The target is a BrnT family toxin from Cyanophyceae.

Target sequence: MELAFEWDKQKAKINQRKHNISFEEASTVFDDPLAVNFDDPDHSTGENRYLIIGLSDQGKFLFVSYTDRDHKIRLISARLVTPKERRYYERENPR

Starting minibinder: QEESIEELFEYLEKHFKIQGFGFANIKFNFNKYQKLKKILKKAKKRGNKEEVRIWKKYFKKQEKYLRKLFRKYMKEVKKEEKKKQ

Predicted structure:
């Protein structure tokens, strides 16, 4: 079943400049069967937000923030994981 | 007794017109469940017991999380139905 993605073009340009990560690459994290995704705990401010940590098709570990809008995954931000976040991914996926 | 993951997904897909609650995230997690199911099936075919044990653990973890998401979404469906009355 194919996923549909969307994003704000200006936010994608800002994200590329700031983090050197395209939203095109960030979307490939959703193909990682070992990706760890979880709810953002702040549900009181409106739309549900989610976080995913996983491996991109370029071999990078990414931390991606997204929401669910209009039957699409809306990407909000994407960056490389910190060492702490990398350890979290490894702890959730032990050998 | 319990509905299968596939039955629950089909039910929610039919009712996906509920705005504001994330069907795309449910769809993503269902796809992940299906991928893990296929990986586990291939591991069983290869006959490596350690590989099967590892992938079965990931598959069961994903199934549990997906059931949690289904319960959350069903709660919102029922809440919206009550508002229309």

Every structure and binding outcome here comes from computation, not measurement.

## Positions 9 and 24

We begin with tryptophan in place of the binder's Phe9 and arginine in place of Ala24, and predicted affinity falls sharply. The model cannot place this variant reliably. Phe9 rests against the target's Met1, while Ala24 nestles against its His71, Lys72 and Ile73, with a backbone hydrogen bond to Asp68. Arginine may be too bulky there, though either mutation could be responsible.

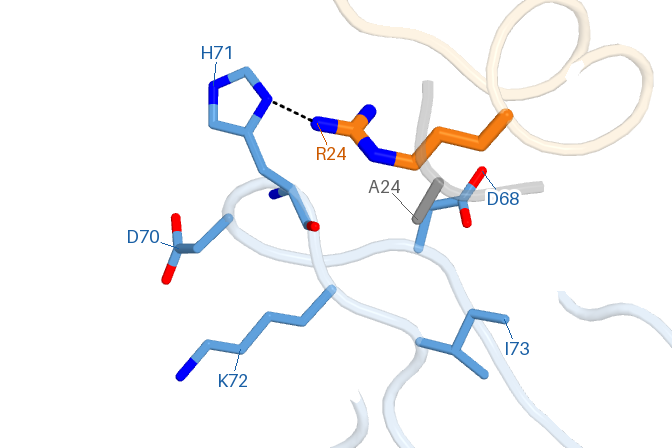
Arginine in place of Ala24, with the old side chain gray, the new one orange, and target residues including Asp68, His71 and Lys72 blue. Here and below, any dashes link polar atoms that lie close in one sampled model; the description keeps to bonds found in a majority of the models.

## Positions 23 and 24

Serine in place of Phe23, again with arginine in place of Ala24, is predicted to impair binding severely. No dependable pose emerges. Both original residues bond to the target's Asp68 through their backbones. Suspicion grows around arginine, but it is never tested alone.

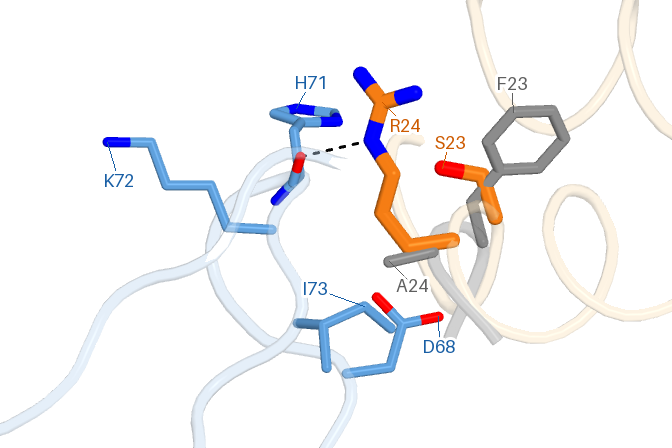
Serine and arginine in place of Phe23 and Ala24, beside the target's Asp68, His71, Lys72 and Ile73.

## Position 28

With tyrosine in place of Phe28, the binder underperforms in silico. Either ring sits against the target's Leu3, Phe30, Asn37 and Ile52, a mostly hydrophobic patch where an added hydroxyl may be costly to bury. Elsewhere, the binder's Tyr58 loses its hydrogen bond to the backbone of the target's Pro94.

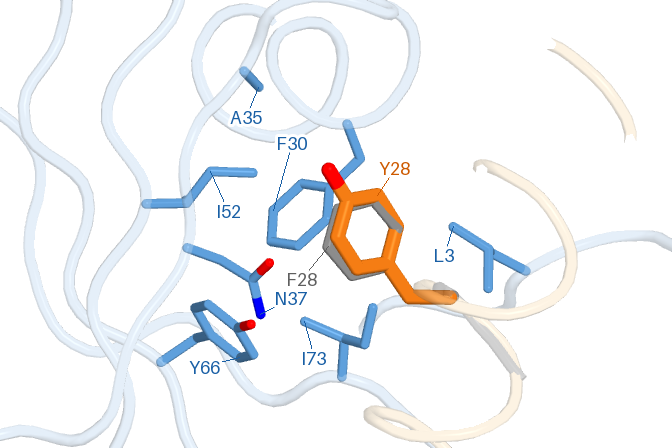
Tyrosine in place of Phe28, among the target's Leu3, Phe30, Asn37 and Ile52.

## Positions 28 and 58

Now take tyrosine in place of Phe28 with alanine in place of Tyr58. Predicted affinity is about level with the working design, which we keep. Tyr58 lies against the target's Leu34 and Asn93 and bonds to the backbone of Asn93 and Pro94; alanine only grazes Leu34. Yet it seems to offset the cost of Tyr28, perhaps because the binder's Trp55 and Lys57 now reach the target's Pro33 and Pro94.

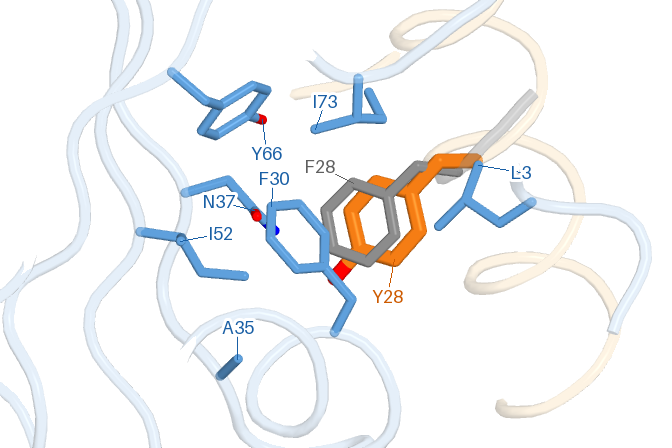
Tyrosine in place of Phe28, with the target's Leu3, Phe30, Asn37 and Ile52.

## Positions 25 and 28

Valine in place of Asn25, with tyrosine in place of Phe28, is predicted to weaken binding. Valine keeps the contact with the target's Tyr50 and the backbone bond to Asp68, but cannot hydrogen-bond to Tyr66 as asparagine does. The binder's Tyr28 now bonds to the target's Asn37 and leaves Ile52. Since that tyrosine underperforms alone, valine's share is unclear.

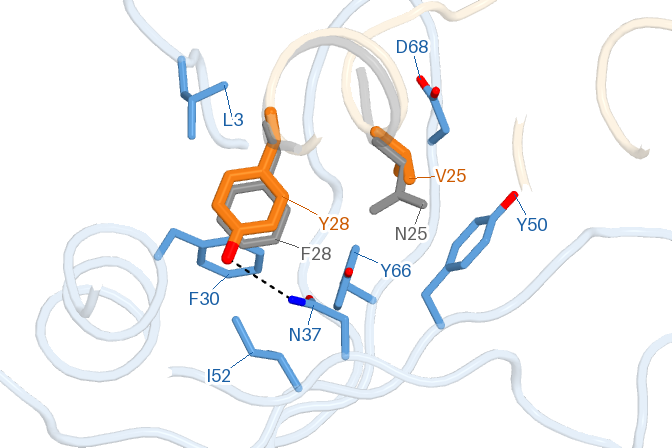
Valine and tyrosine in place of Asn25 and Phe28, near the target's Asn37, Tyr50 and Tyr66.

## Position 32

Put arginine in place of Lys32, and the variant is less likely to bind, by the model. Lysine rests on the target's Pro33 and bonds to the Ala35 backbone. Arginine trades that packing for hydrogen bonds to Asn37 and the Pro33 backbone. Meanwhile, the binder's Lys27, Phe28 and Lys35 lose contacts, so the larger group may unsettle its neighbors.

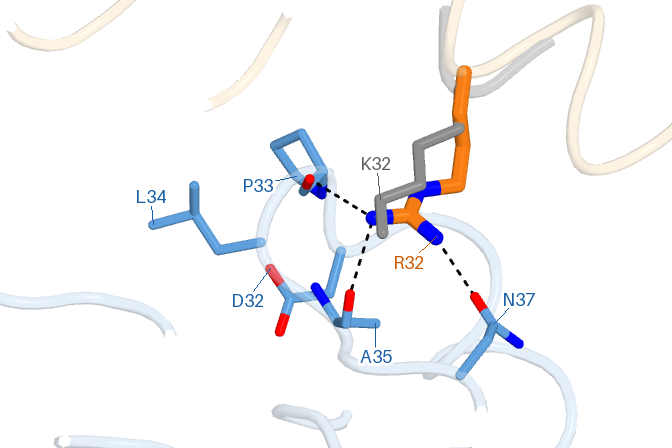
Arginine in place of Lys32, beside the target's Pro33, Ala35 and Asn37.

## Positions 25 and 61

Predicted affinity falls steeply with aspartate in place of Asn25 and proline in place of Lys61. The pose becomes uncertain, and both mutations are plausible causes. Aspartate brings negative charge near the target's Asp68. Proline cannot make lysine's salt bridge to the target's Glu92, and may kink the binder's third helix.

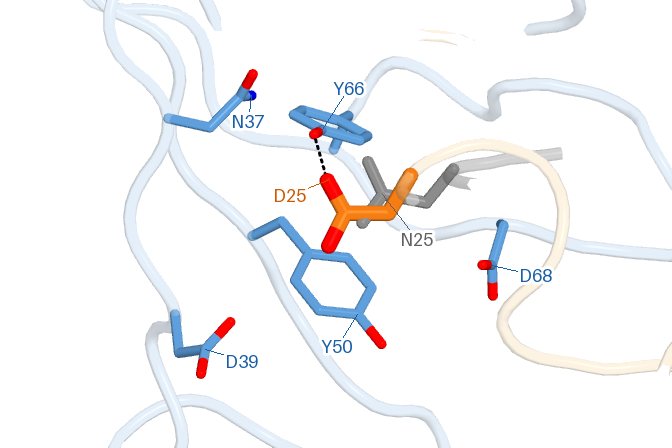
Aspartate in place of Asn25, near the target's Tyr50, Tyr66 and Asp68.

## Positions 16 and 28

Asparagine in place of Phe16, with glycine in place of Phe28, underperforms badly in silico, leaving no trustworthy pose. Phe16 only brushes the target's His71, though it may support the binder's fold. Glycine removes the ring covering the target's hydrophobic patch and is poor at holding a helix, making it the likelier cause.

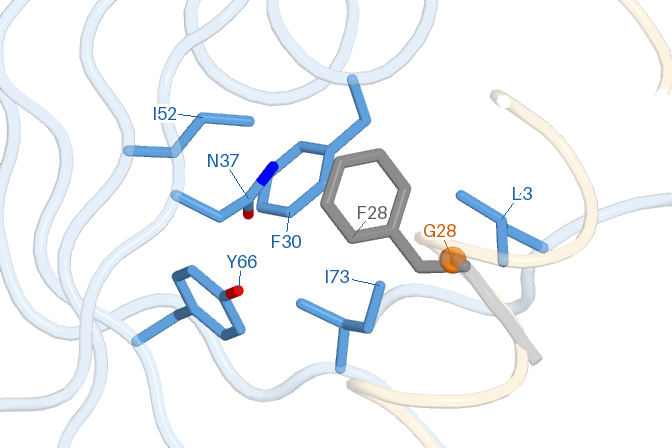
Glycine in place of Phe28, facing the target's Leu3, Phe30 and Ile52.

## Positions 28 and 31

Next comes tyrosine in place of Phe28 with lysine in place of Asn31, and predicted affinity falls. Like asparagine, lysine lies against the target's Met1 and bonds to its backbone, while the binder's Lys27 loses touch with the target's Leu3. The outcome resembles that of tyrosine alone.

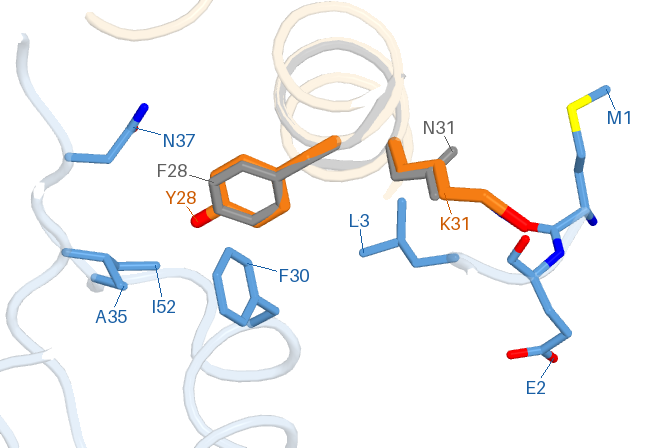
Tyrosine and lysine in place of Phe28 and Asn31, near the target's Met1, Leu3 and Phe30.

## Positions 23 and 24 again

With valine in place of Phe23 and aspartate in place of Ala24, the binder is far less likely to bind, by the model. No reliable pose is found. Aspartate would crowd alanine's niche and might repel the target's Asp68, while branched valine could distort the backbone that bonds to it.

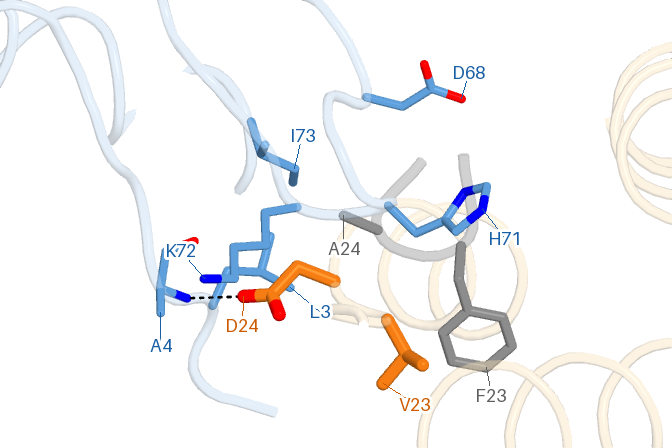
Valine and aspartate in place of Phe23 and Ala24, beside the target's Asp68, His71 and Lys72.

## Positions 21 and 54

Aspartate in place of Phe21, with phenylalanine in place of Ile54, is predicted to impair binding. Phe21, in a binder loop, has no consistent partner, whereas aspartate lands near the target's Asp70, suggesting repulsion. Position 54 merely shifts a glancing contact from the target's Arg95 to Pro94.

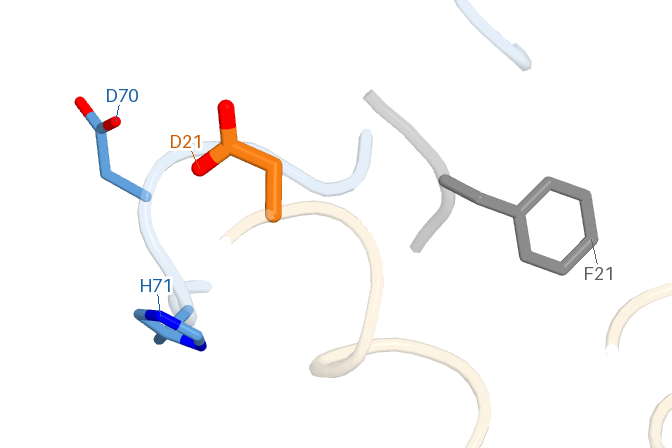
Aspartate in place of Phe21, near the target's Asp70 and His71, with the old binder overlaid on the new pose.

## Positions 24 and 28

Glycine in place of Ala24, with leucine in place of Phe28, underperforms in silico. The pose is unreliable, so we can only infer why. Glycine removes the methyl group resting near the target's His71 and Lys72, and leucine may cover the Leu3 and Phe30 patch less fully than a ring.

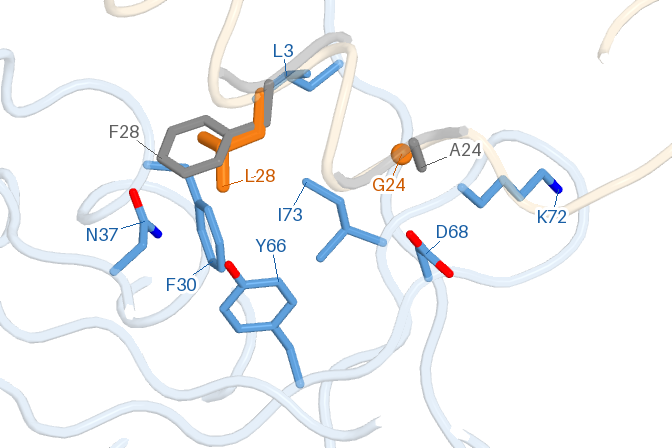
Glycine and leucine in place of Ala24 and Phe28, near the target's Leu3, Phe30, Lys72 and Ile73.

## Positions 22 and 27

Predicted affinity falls with glutamate in place of Gly22 and arginine in place of Lys27. Again, the model cannot settle on a pose. Gly22 skims the target's Asp68, which glutamate might repel. Lys27 lies along the target's Met1 and Leu3 and bonds to the Glu2 backbone, a fit arginine may not reproduce.

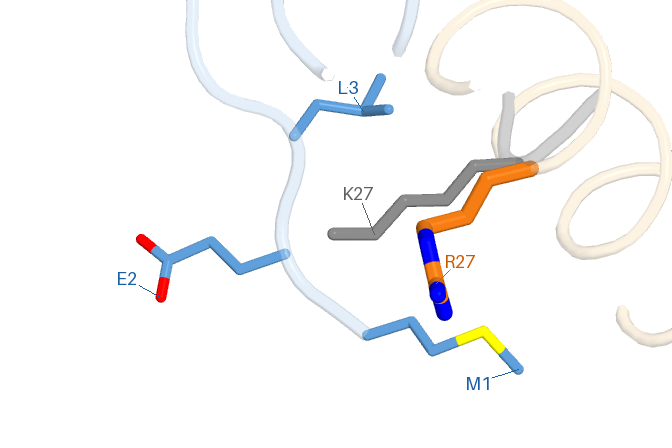
Arginine in place of Lys27, beside the target's Met1, Glu2 and Leu3.

## Position 65

Phenylalanine in place of Tyr65 is predicted to improve binding, and this becomes the working design. Tyrosine just brushes the target's Asn37 and Asp39; phenylalanine brushes only Asn37. The gains lie elsewhere: the binder's Ile54 and Lys57 engage the target's Arg95, and Tyr58 settles against Pro94. Losing the hydroxyl may let the third helix sit more snugly.

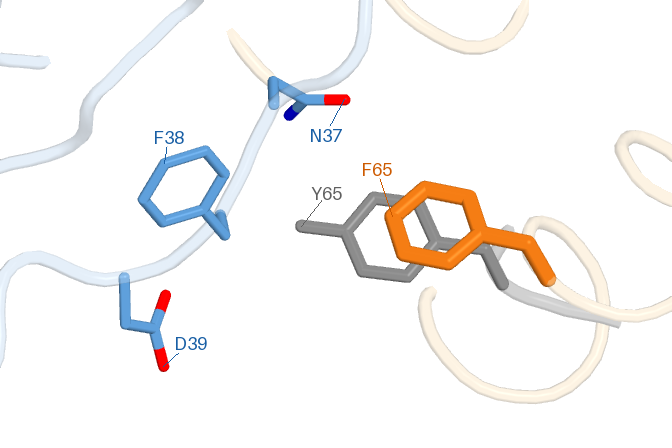
Phenylalanine in place of Tyr65, near the target's Asn37, Phe38 and Asp39.

## Positions 21 and 65

With asparagine in place of Phe21 and glutamine in place of Phe65, predicted affinity rises, and both mutations enter the working design. Position 21 gives up the backbone bond it now makes to the target's His71 for light contact with Asp68, Arg69 and Asp70. Gln65 grazes the target's Glu92, and the binder's Lys32 gains a hydrogen bond to the target's Asn37. Neutral polar groups may suit these charged margins, but neither mutation can be credited alone.

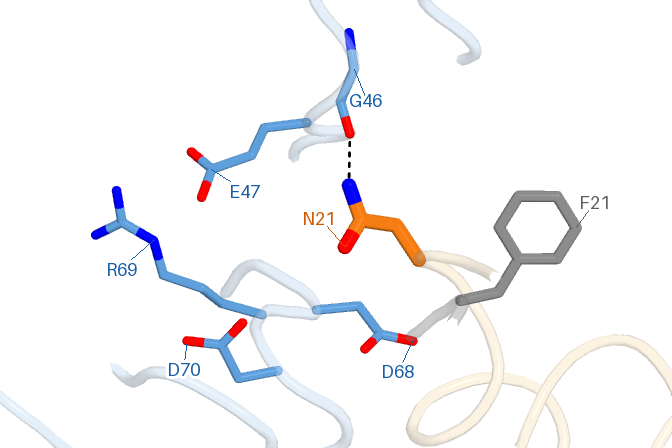
Asparagine in place of Phe21, beside the target's Asp68, Arg69 and Asp70.

## Positions 28 and 65

Tyrosine in place of Phe28, with phenylalanine in place of Gln65, is predicted to weaken binding, so the working design stands. Tyr28 keeps the same neighbors, and Phe65 returns to brushing the target's Asn37. The binder's Lys32 loses its packing on the target's Pro33 and its bond to Asn37. Either mutation could contribute.

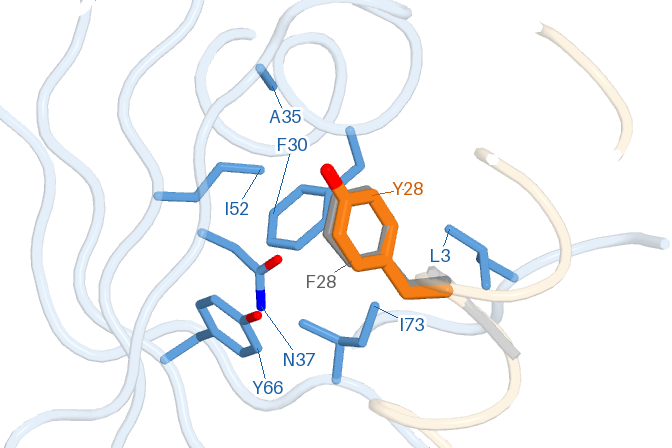
Tyrosine in place of Phe28, against the target's Leu3, Phe30, Asn37 and Ile52.

## What the target wants

The best design carries asparagine in place of Phe21 and glutamine in place of Tyr65. It has a confidently modelled interface and far outperforms the start in silico.

Final sequence: QEESIEELFEYLEKHFKIQGNGFANIKFNFNKYQKLKKILKKAKKRGNKEEVRIWKKYFKKQEKQLRKLFRKYMKEVKKEEKKKQ

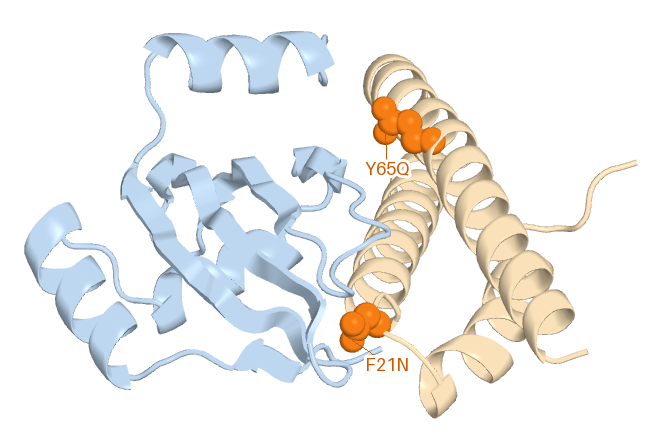
The final complex, with the target pale blue, the binder pale orange and the changed side chains as orange spheres.

The predictions favor keeping the binder's second helix intact. Phe28 covers the target's Leu3, Phe30 and Ile52. Binder residues 22 to 25 offer backbone bonds to the target's Asp68, with a small alanine at 24 and an asparagine at 25 that also bonds to Tyr66. Lys27 and Asn31 hold the target's N-terminus, and Lys32 spans its Pro33, Ala35 and Asn37.

The binder's Lys35, Lys61 and Lys72 pair with the target's Asp31, Glu92 and Asp39, while Ile54, Lys57 and Tyr58 meet its C-terminal tail, although Tyr58 appears replaceable. At the margins, the model prefers neutral polar residues at 21 and 65 together.

The predictions argue against tyrosine at 28 and arginine at 32. Less certainly, since these mutations come in pairs, they discourage shrinking Phe28, replacing Ala24, putting proline in the third helix, and placing acidic side chains near the target's Asp68 and Asp70.